# Design review: a minibinder for a Streptomyces STAS domain protein

The starting design was a 91-residue helical minibinder, modelled against a STAS domain-containing protein from Streptomyces.

Target sequence: MRSREDDRLAITPLAVKDECAVLRFSGELDRASEEFYLDRIGAVVASGYRYLVLDVTALVFCDSRGLNCLLALRWLLHRREGRLMLACVGRRLASVLALTGSTEVLPVHTSVSEALRSLPAEQRPDWPPTGETHPGIPLHSPEPLETSWQREDNPHLPPGRDR

Starting binder: SDEAEFLSNGGNPAEELRRLIKRIFDEEPDEDYREFAALIDELMQLVRDGASDEEIKEVLRKVVEKHNKFFGVNLSQSDEPLEEAVRDLRQ

Structure prediction before any mutation:
């Protein structure tokens, strides 16, 4: 039996402009799809995108591990002076966000258009797209050349904790 | 630590994310957070498995109780609000 496959989660680039990318999440975000998520999102951030709009219309499952994936991404983008935005959040995911106290730290929008309007005009890709998937986003993690990093204050990403 | 090195050089974002998730979840557990996360995962597993409304509601009651303690609030644990929340989770 096939266990964990790339089919559990798909991350599809829908539009890009400047430092903004709109990505559709499809499937399940949990421990089993975490490594795929890290590889794909890592590549997006490594390419210089720091305003991410996640279209979660087709994200049918997200548990606490999946939520941590989103919170960690939010924290990373914040440190890079960017933003993480969720668009098209369904009732199930909205309930998980509310039960975990995450609605105050993850901006939620009813549509991708609404999320894009919160950005400077130069960061807004044309929306809806004219039927093209943007081909320029690398969706595999590049091999990094790591040397050093700055110390950070103790990160507080648990749901429901104030800073 | 490695976080300081990562930030100064722009590091590998996939590795930074992996390290953040591992720190929060695996290496430096806030015990209250771990208990809460475990309840959320139990709830969502019941939803995924198509468990009965009563099974989901019983775990959801525990989640709401923990949420109220965490945030100092008083979300209702009576049947009607819980049953409404169960319907939302099944959506």
């Amino acid at each position: 039996m096939r266990s964990r496959e790339d089919d559990r989660l798909a991350i599809t680039p829908l539009a890009v402009k400047d430092e903004c990318a709109v990505l559709r999440f499809s499937g399940e975000l949990d421990r089993a799809s975490e490594e795929f998520y890290l590889d794909r999102i890592g590549a997006v951030v490594a390419s210089g995108y720091r305003y991410l709009v996640l279209d979660v219309t087709a994200l049918v499952f997200c548990d606490s591990r999946g939520l941590n994936c989103l919170l960690a991404l939010r924290w990373l983008l914040h440190r890079r002076e960017g933003r993480l935005m969720l668009a098209c959040v369904g009732r199930r995911l909205a309930s998980v966000l509310a039960l975990t106290g995450s609605t105050e730290v993850l901006p939620v929008h009813t549509s991708v258009s609404e999320a894009l309007r919160s950005l400077p005009a130069e960061q807004r890709p044309d929306w809806p797209p004219t039927g093209e998937t943007h081909p320029g986003i690398p969706l595999h993690s590049p091999e990094p050349l790591e040397t050093s990093w700055q110390r950070e204050d103790n990160p507080h990403l648990p749901p429901g904790r104030d800073r | 630590s490695d976080e300081a090195e990562f930030l100064s050089n722009g590091g590998n974002p996939a590795e930074e994310l992996r390290r953040l998730i591992k720190r929060i979840f695996d290496e430096e557990p806030d015990e209250d957070y771990r208990e809460f996360a475990a309840l959320i995962d139990e709830l969502m597993q019941l939803v995924r498995d198509g468990a009965s409304d009563e099974e989901i509601k019983e775990v959801l009651r525990k989640v709401v109780e923990k949420h109220n303690k965490f945030f100092g609030v008083n979300l209702s644990q009576s049947d009607e609000p819980l049953e409404e929340a169960v319907r939302d989770l099944r959506q």

The binder's second helix laid Pro13, Leu17, Leu20 and Ile21 across a largely nonpolar target surface that included Leu38, Val45, Ala72, Trp75 and Leu76. From its third helix, Asp41 hydrogen-bonded to target Ser64, Met44 rested against target Phe61 and Val96, and Arg48 formed salt bridges with target Glu28 and Asp30. Its fourth and fifth helices met the target stretch from Arg91 to Gly101.

All structures and binding outcomes here were computed, and none was measured. Each candidate was made from, and compared with, the best design so far, called the incumbent.

## 1. Valine 73 to alanine

Mutating binder valine 73 to alanine was predicted to boost binding, and the candidate became the incumbent. Neither side chain made steady contact with the target from this loop, and binder Ile21 lost its contact with target Glu34. The contacts did not explain the gain.

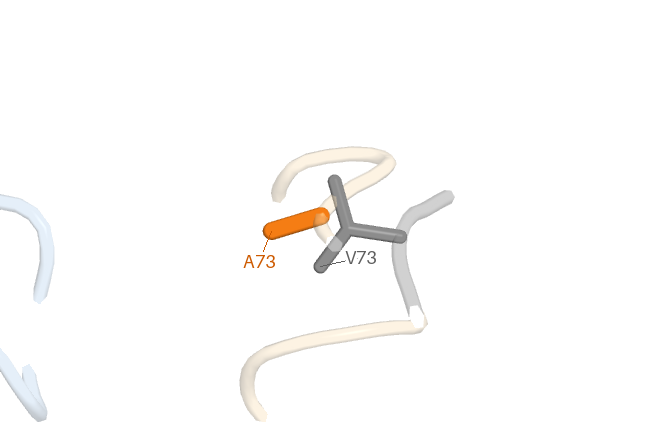
Valine 73 to alanine, with no target residue near enough to draw; close-ups show old side chains in gray, new ones in orange and target residues in blue. Throughout, dashed lines are the polar contacts of just the one model drawn; a bond that most other predictions lack is treated as absent in the text.

## 2. Arginine 18 to isoleucine

Changing binder arginine 18 to isoleucine was predicted to be neutral and was not kept. Arg18 had formed a salt bridge with target Glu35 and leaned on target Leu38. Isoleucine did neither, and the pose shifted, so the bridge appeared dispensable.

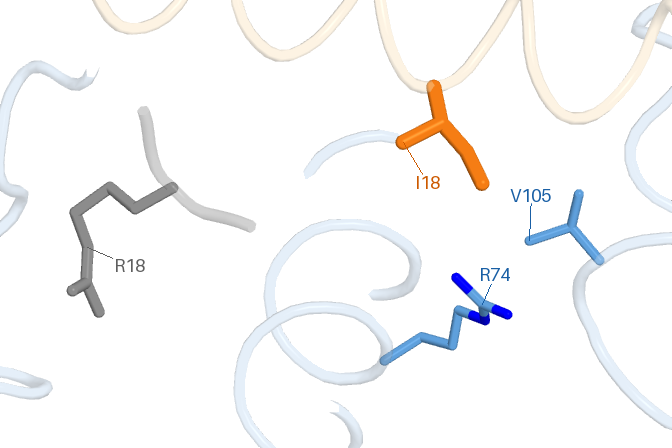
Arginine 18 to isoleucine near target Arg74 and Val105, with the old binder overlaid on the new pose.

## 3. Positions 19, 43, 71 and 89

This candidate combined arginine 19 to lysine, leucine 43 to isoleucine, phenylalanine 71 to tyrosine and leucine 89 to glutamine. It scored far below the incumbent and was dropped.

It could not be placed reliably on the target, so its contacts were unknown. In the incumbent, binder Phe71 lay against target Thr100 and Gly101, and binder Leu89 against target Ser95. Binder Leu43 only grazed target Leu99, and Arg19 had no lasting contact. Added polarity at 71 or 89 may have disturbed packing, but no single mutation could be blamed.

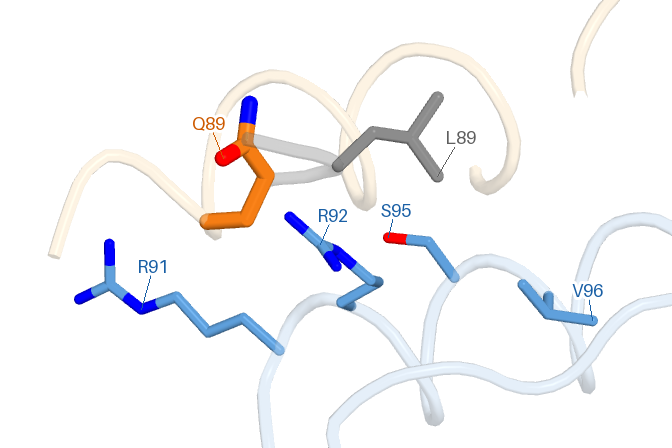
Leucine 89 to glutamine, overlaid on the earlier pose beside target Arg91, Arg92, Ser95 and Val96.

## 4. Glutamate 5 to lysine

With glutamate 5 changed to lysine, the candidate scored level with the incumbent, which stayed. Neither residue engaged the target from the binder's first helix, which probably explained why reversing the charge mattered so little.

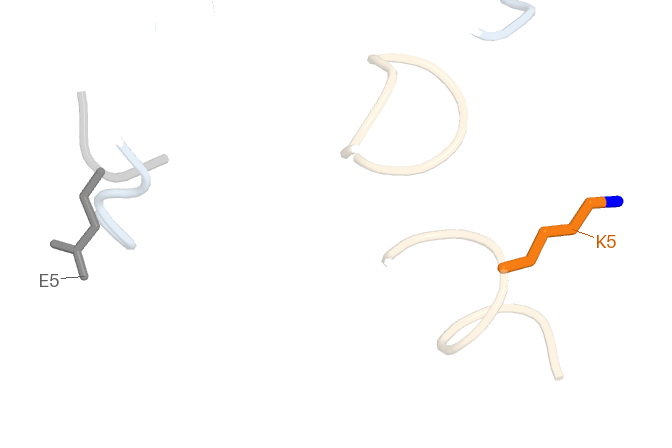
Glutamate 5 to lysine, with the old binder overlaid on the new pose and no target residue within range.

## 5. Positions 14 and 20

Alanine 14 to glutamate and leucine 20 to tyrosine, both in the binder's second helix, brought a predicted gain and were carried forward.

Binder Tyr20 kept the leucine's contacts with target Ala72 and Trp75 and also reached target Leu71. Binder Ala14 had only brushed target Leu38 and Gly42, whereas Glu14 settled against Leu38, although near the like charges of target Glu35 and Asp39. Broader nonpolar contact plausibly outweighed that repulsion, but the mutations were not tested separately.

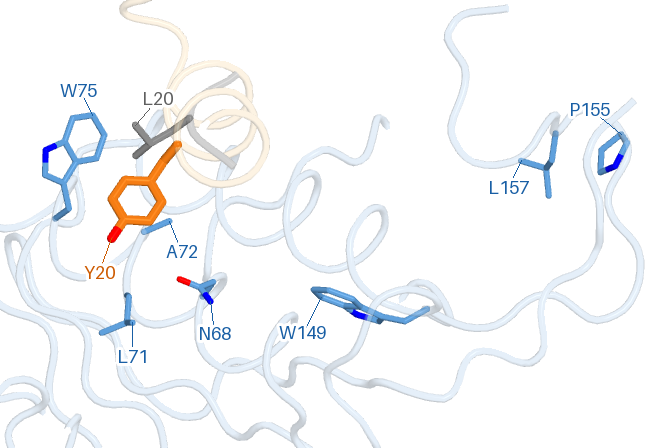
Leucine 20 to tyrosine, with target residues including Asn68, Leu71, Ala72 and Trp75.

## 6. Positions 13, 36, 44 and 89

The modelled interface deteriorated sharply with proline 13 to glutamate, phenylalanine 36 to methionine, methionine 44 to glutamine and leucine 89 to valine. None was kept.

Binder Glu13 retained the proline's contacts and added target Leu76 and a salt bridge to Arg80, while binder Met36 still met target Thr100. Binder Gln44 hydrogen-bonded to the backbone of target Cys62 but gave up methionine's contacts with target Arg92 and Val96. The shorter Val89 no longer lay against target Ser95. The pose shifted, separating binder Ile40 from target Ser64 and binder Leu60 from target Leu99. The new polar bonds apparently could not replace the lost packing.

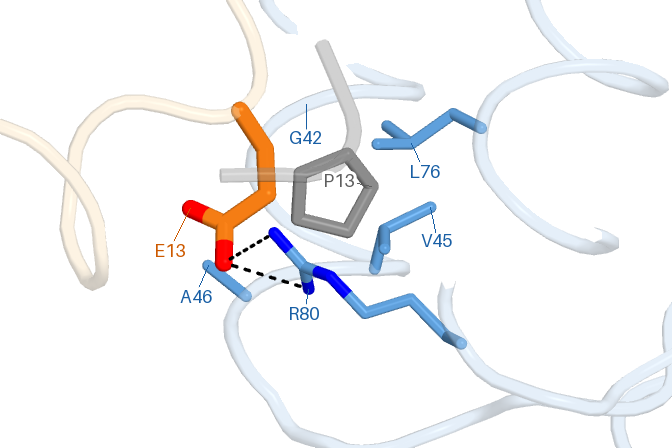
Proline 13 to glutamate among target Gly42, Val45, Ala46, Leu76 and Arg80.

## 7. Positions 25, 37, 41 and 44

Phenylalanine 25 to tyrosine, alanine 37 to glycine, aspartate 41 to glutamate and methionine 44 to leucine together gave a large predicted loss, so the incumbent stood.

Binder Glu41 still hydrogen-bonded to target Ser64 but lost aspartate's bond to that residue's backbone, and the branched Leu44 no longer reached target Arg92. Binder Tyr25 traded packing against target Asn68 for a hydrogen bond, while binder Tyr33 lost its own bond to Asn68. Gly37 gave up a faint contact with target Ser64 and may have loosened the helix. The combined result suggested that this region was sensitive to side-chain length and shape.

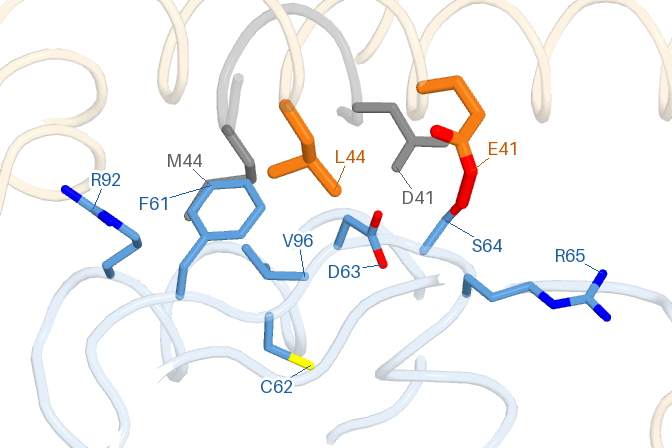
Methionine 44 to leucine and aspartate 41 to glutamate, beside target Phe61 through Arg65, Arg92 and Val96.

## 8. Positions 6, 16, 18 and 88

A candidate carrying phenylalanine 6 to isoleucine, glutamate 16 to lysine, arginine 18 to tryptophan and aspartate 88 to serine was predicted to be strongly deleterious and was discarded.

In a shifted pose, binder Trp18 spread over target residues including Leu38, Ile41, Leu73 and Leu76, and binder Arg19 formed salt bridges with target Glu35 and Asp39. However, binder Pro13 left its site, and Lys16 lost glutamate's contacts with target Trp75 and Leu76. Binder Ser88 added a hydrogen bond to target Arg91, while position 6 remained out of contact. The bulky tryptophan may have displaced the helix, or target Arg79 and Arg80 may have repelled the lysine.

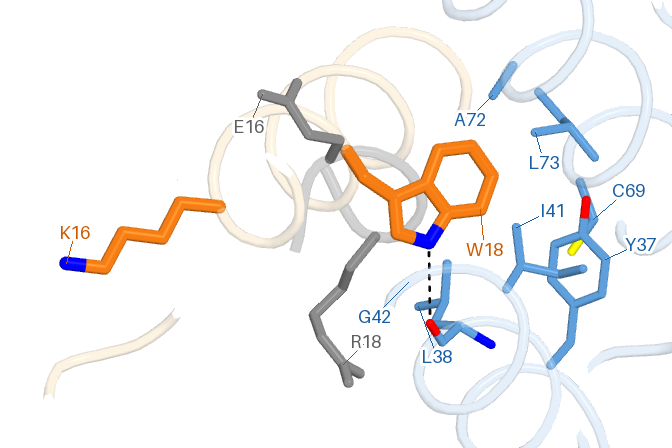
Arginine 18 to tryptophan and glutamate 16 to lysine, with the old binder overlaid on the new pose and target residues including Leu38, Ile41 and Leu73.

## 9. Glutamate 16 to glutamine

Glutamate 16 to glutamine left predicted binding about the same and was not adopted. The similarly shaped amide preserved the contacts with target Trp75 and Leu76, and binder Ser8 gained a hydrogen bond to target Arg79. A negative charge seemed unnecessary here.

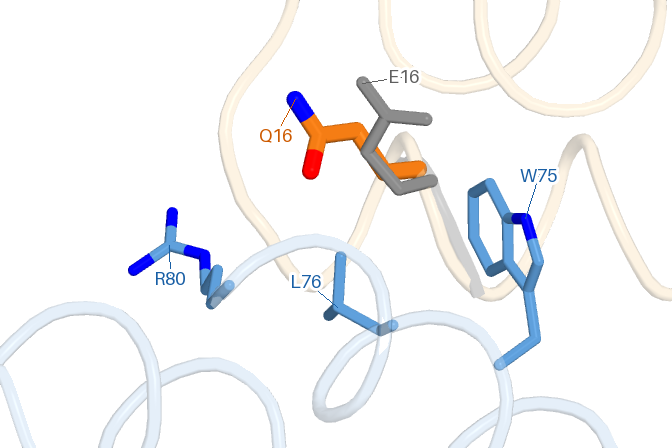
Glutamate 16 to glutamine beside target Trp75, Leu76 and Arg80, with the old binder overlaid on the new pose.

## 10. Isoleucine 24 to arginine

Mutating isoleucine 24 to arginine produced no clear predicted gain or loss, and the incumbent remained. Binder Arg24 turned a glancing contact with target Asn68 into a hydrogen bond, and binder Ile21 also met Asn68. Such a bond may offer little over one made with water.

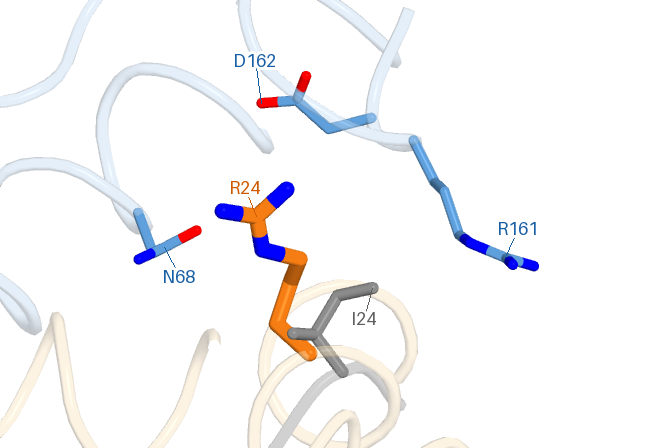
Isoleucine 24 to arginine near target Asn68, Arg161 and Asp162.

## 11. Positions 40, 75, 81 and 85

With isoleucine 40 to leucine, leucine 75 to methionine, proline 81 to phenylalanine and alanine 85 to valine, the modelled interface improved. This candidate became the incumbent.

From a binder loop, Met75 reached target Leu99, which the leucine had not steadily touched, and binder Val85 lightly met target Ser95 and Leu99. Binder Leu40 kept target Ser64 but lost Thr100, and position 81 stayed clear of the target. Elsewhere, binder Phe25 gained target Ser64 and binder Phe71 lost target Gly101. Fuller burial of Leu99 was a plausible cause, though no mutation was isolated.

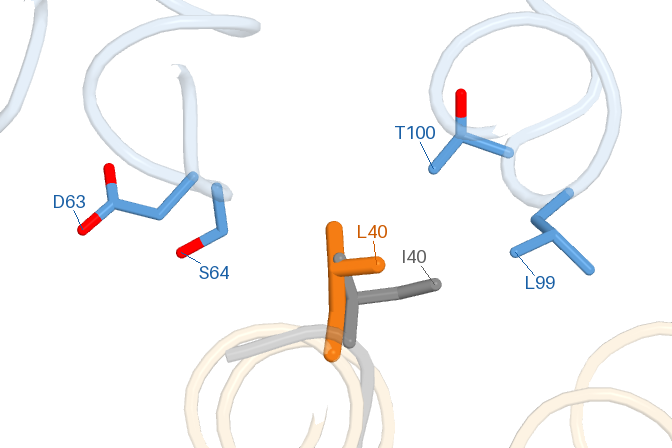
Isoleucine 40 to leucine with target Asp63, Ser64, Leu99 and Thr100.

## 12. Positions 7 and 25

Leucine 7 to tyrosine with phenylalanine 25 to threonine scored on a par with the incumbent and was not retained. Binder position 7 remained off the interface. The smaller Thr25 kept target Asn68 but lost Ser64 and Arg65. Binder Tyr20 lost target Leu71, and binder Ile21 exchanged target Glu34 for Asn68 and Ala72. Binder Ile24 also met Asn68, so repacking may have compensated for the missing ring.

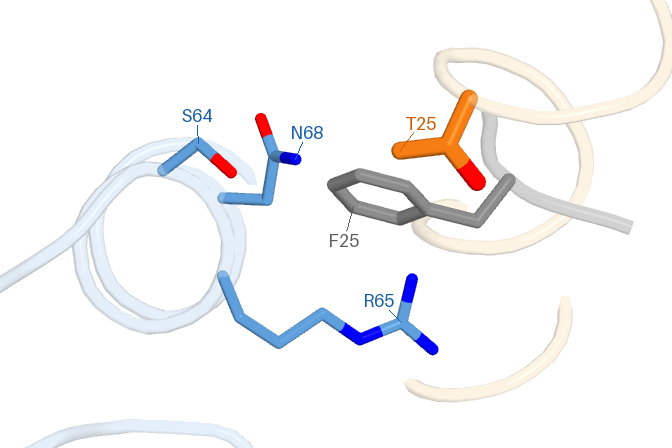
Phenylalanine 25 to threonine beside target Ser64, Arg65 and Asn68.

## 13. Positions 25, 37, 71 and 75

Phenylalanine 25 to leucine, alanine 37 to leucine, phenylalanine 71 to glutamate and methionine 75 to arginine were together predicted to diminish binding, and were set aside.

Binder Leu25 held only target Arg65, Leu37 pressed more fully against target Ser64, and Glu71 lost the ring's contact with target Thr100. Binder Arg75 replaced packing against target Leu99 with hydrogen bonds to the backbone of target Ala98 and Leu99. Binder Val63 also left Leu99, and binder Tyr33 lost its bond to target Asn68. Since threonine had been tolerated at 25, putting charges around the nonpolar Leu99 patch seemed a likelier cause.

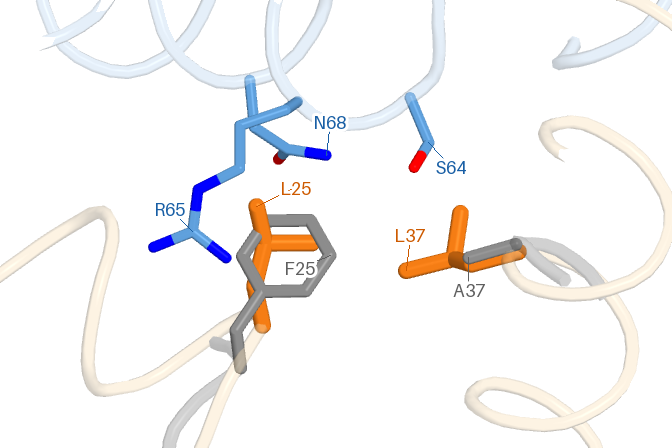
Phenylalanine 25 to leucine and alanine 37 to leucine near target Ser64, Arg65 and Asn68.

## 14. Alanine 4 to aspartate

Alanine 4 to aspartate was predicted to be neutral and was not carried forward. This first-helix position held no steady target contact either way. Binder Val63 lost touch with target Leu99 at no evident cost.

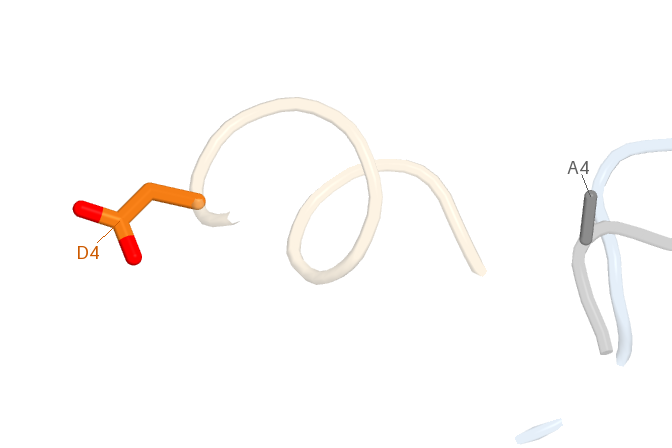
Alanine 4 to aspartate, with the old binder overlaid on the new pose and no target residue nearby.

## 15. Aspartate 26 to arginine

Aspartate 26 to arginine scored below the incumbent and was dropped. Neither residue steadily touched the target, although binder Asp26 had paired with target Arg65 in the starting design. The pose shifted: binder Tyr20 lost target Leu71, binder Phe25 lost target Ser64, and binder Ile21 traded target Glu34 for Ala72. Repulsion from Arg65 may have driven the movement.

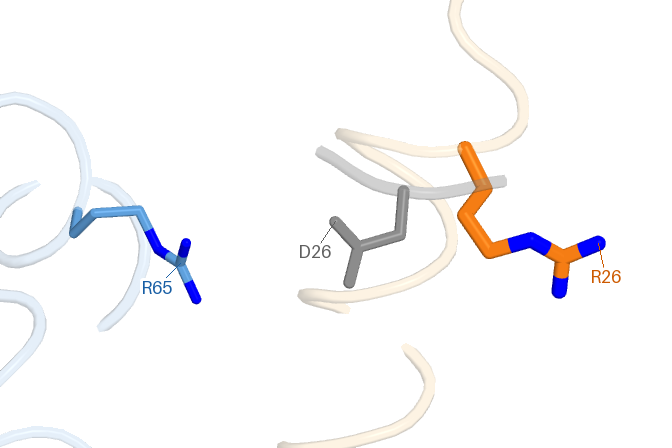
Aspartate 26 to arginine near target Arg65.

## 16. Arginine 18 to glycine

Arginine 18 to glycine made no appreciable predicted difference, and the incumbent stayed. Glycine gave up the salt bridge to target Glu35 and only skimmed target Leu38. Binder Glu14 also ceased to sit near Glu35, which may have offset the loss. As with isoleucine, the bridge appeared optional.

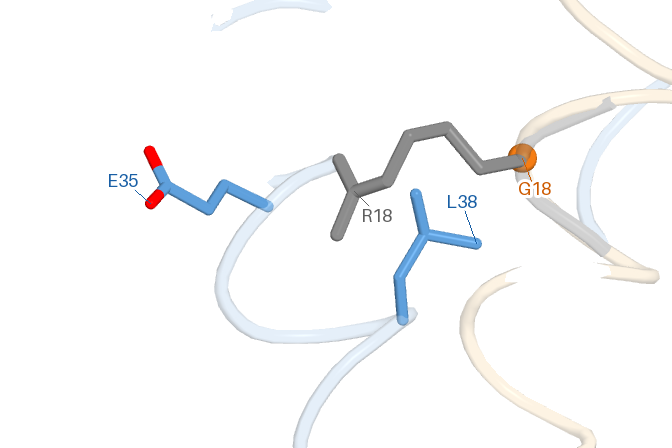
Arginine 18 to glycine beside target Glu35 and Leu38.

## The final design and what the target wants

Candidate 11 was the best overall. It scored far above the starting design, with a confidently predicted interface, and carried Glu14, Tyr20, Leu40, Ala73, Met75, Phe81 and Val85.

Final binder: SDEAEFLSNGGNPEEELRRYIKRIFDEEPDEDYREFAALLDELMQLVRDGASDEEIKEVLRKVVEKHNKFFGANMSQSDEFLEEVVRDLRQ

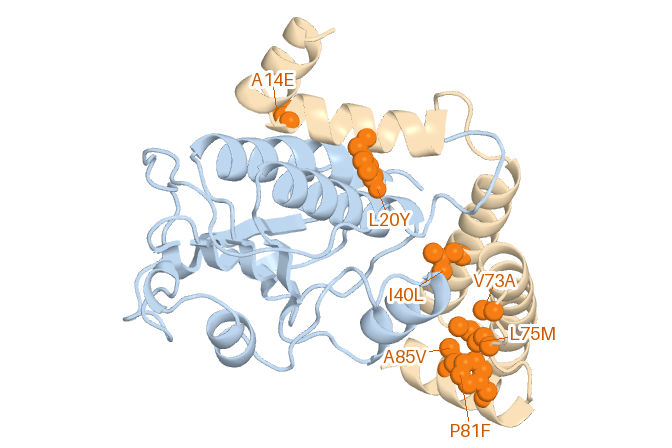
The final complex, with the target in pale blue, the binder in pale orange and the mutated side chains as orange spheres.

The predictions favored nonpolar cover on the target surface around Leu38, Ala72 and Trp75, supplied by binder Pro13, Leu17, Ile21 and an aromatic Tyr20. They also favored surrounding target Leu99 and Thr100 with hydrophobic side chains such as binder Leu60, Phe71 and Met75. Between these patches, the best design kept a short hydrogen-bonding Asp41 at target Ser64, a long flexible Met44 over target Phe61 and Val96, and Tyr33 bonded to target Asn68. Binder Arg48, paired with target Glu28 and Asp30, was never varied.

Binder positions 4, 5, 7, 18, 24 and 25 tolerated some substitutions, as did 16 when given glutamine, and extra polar bonds alone brought no predicted gain. The predictions argued against arginine at 26. More tentatively, because the mutations came in groups, they argued against changing Asp41, Met44 or Leu89, placing charges at 71 and 75, and combining tryptophan at 18 with lysine at 16.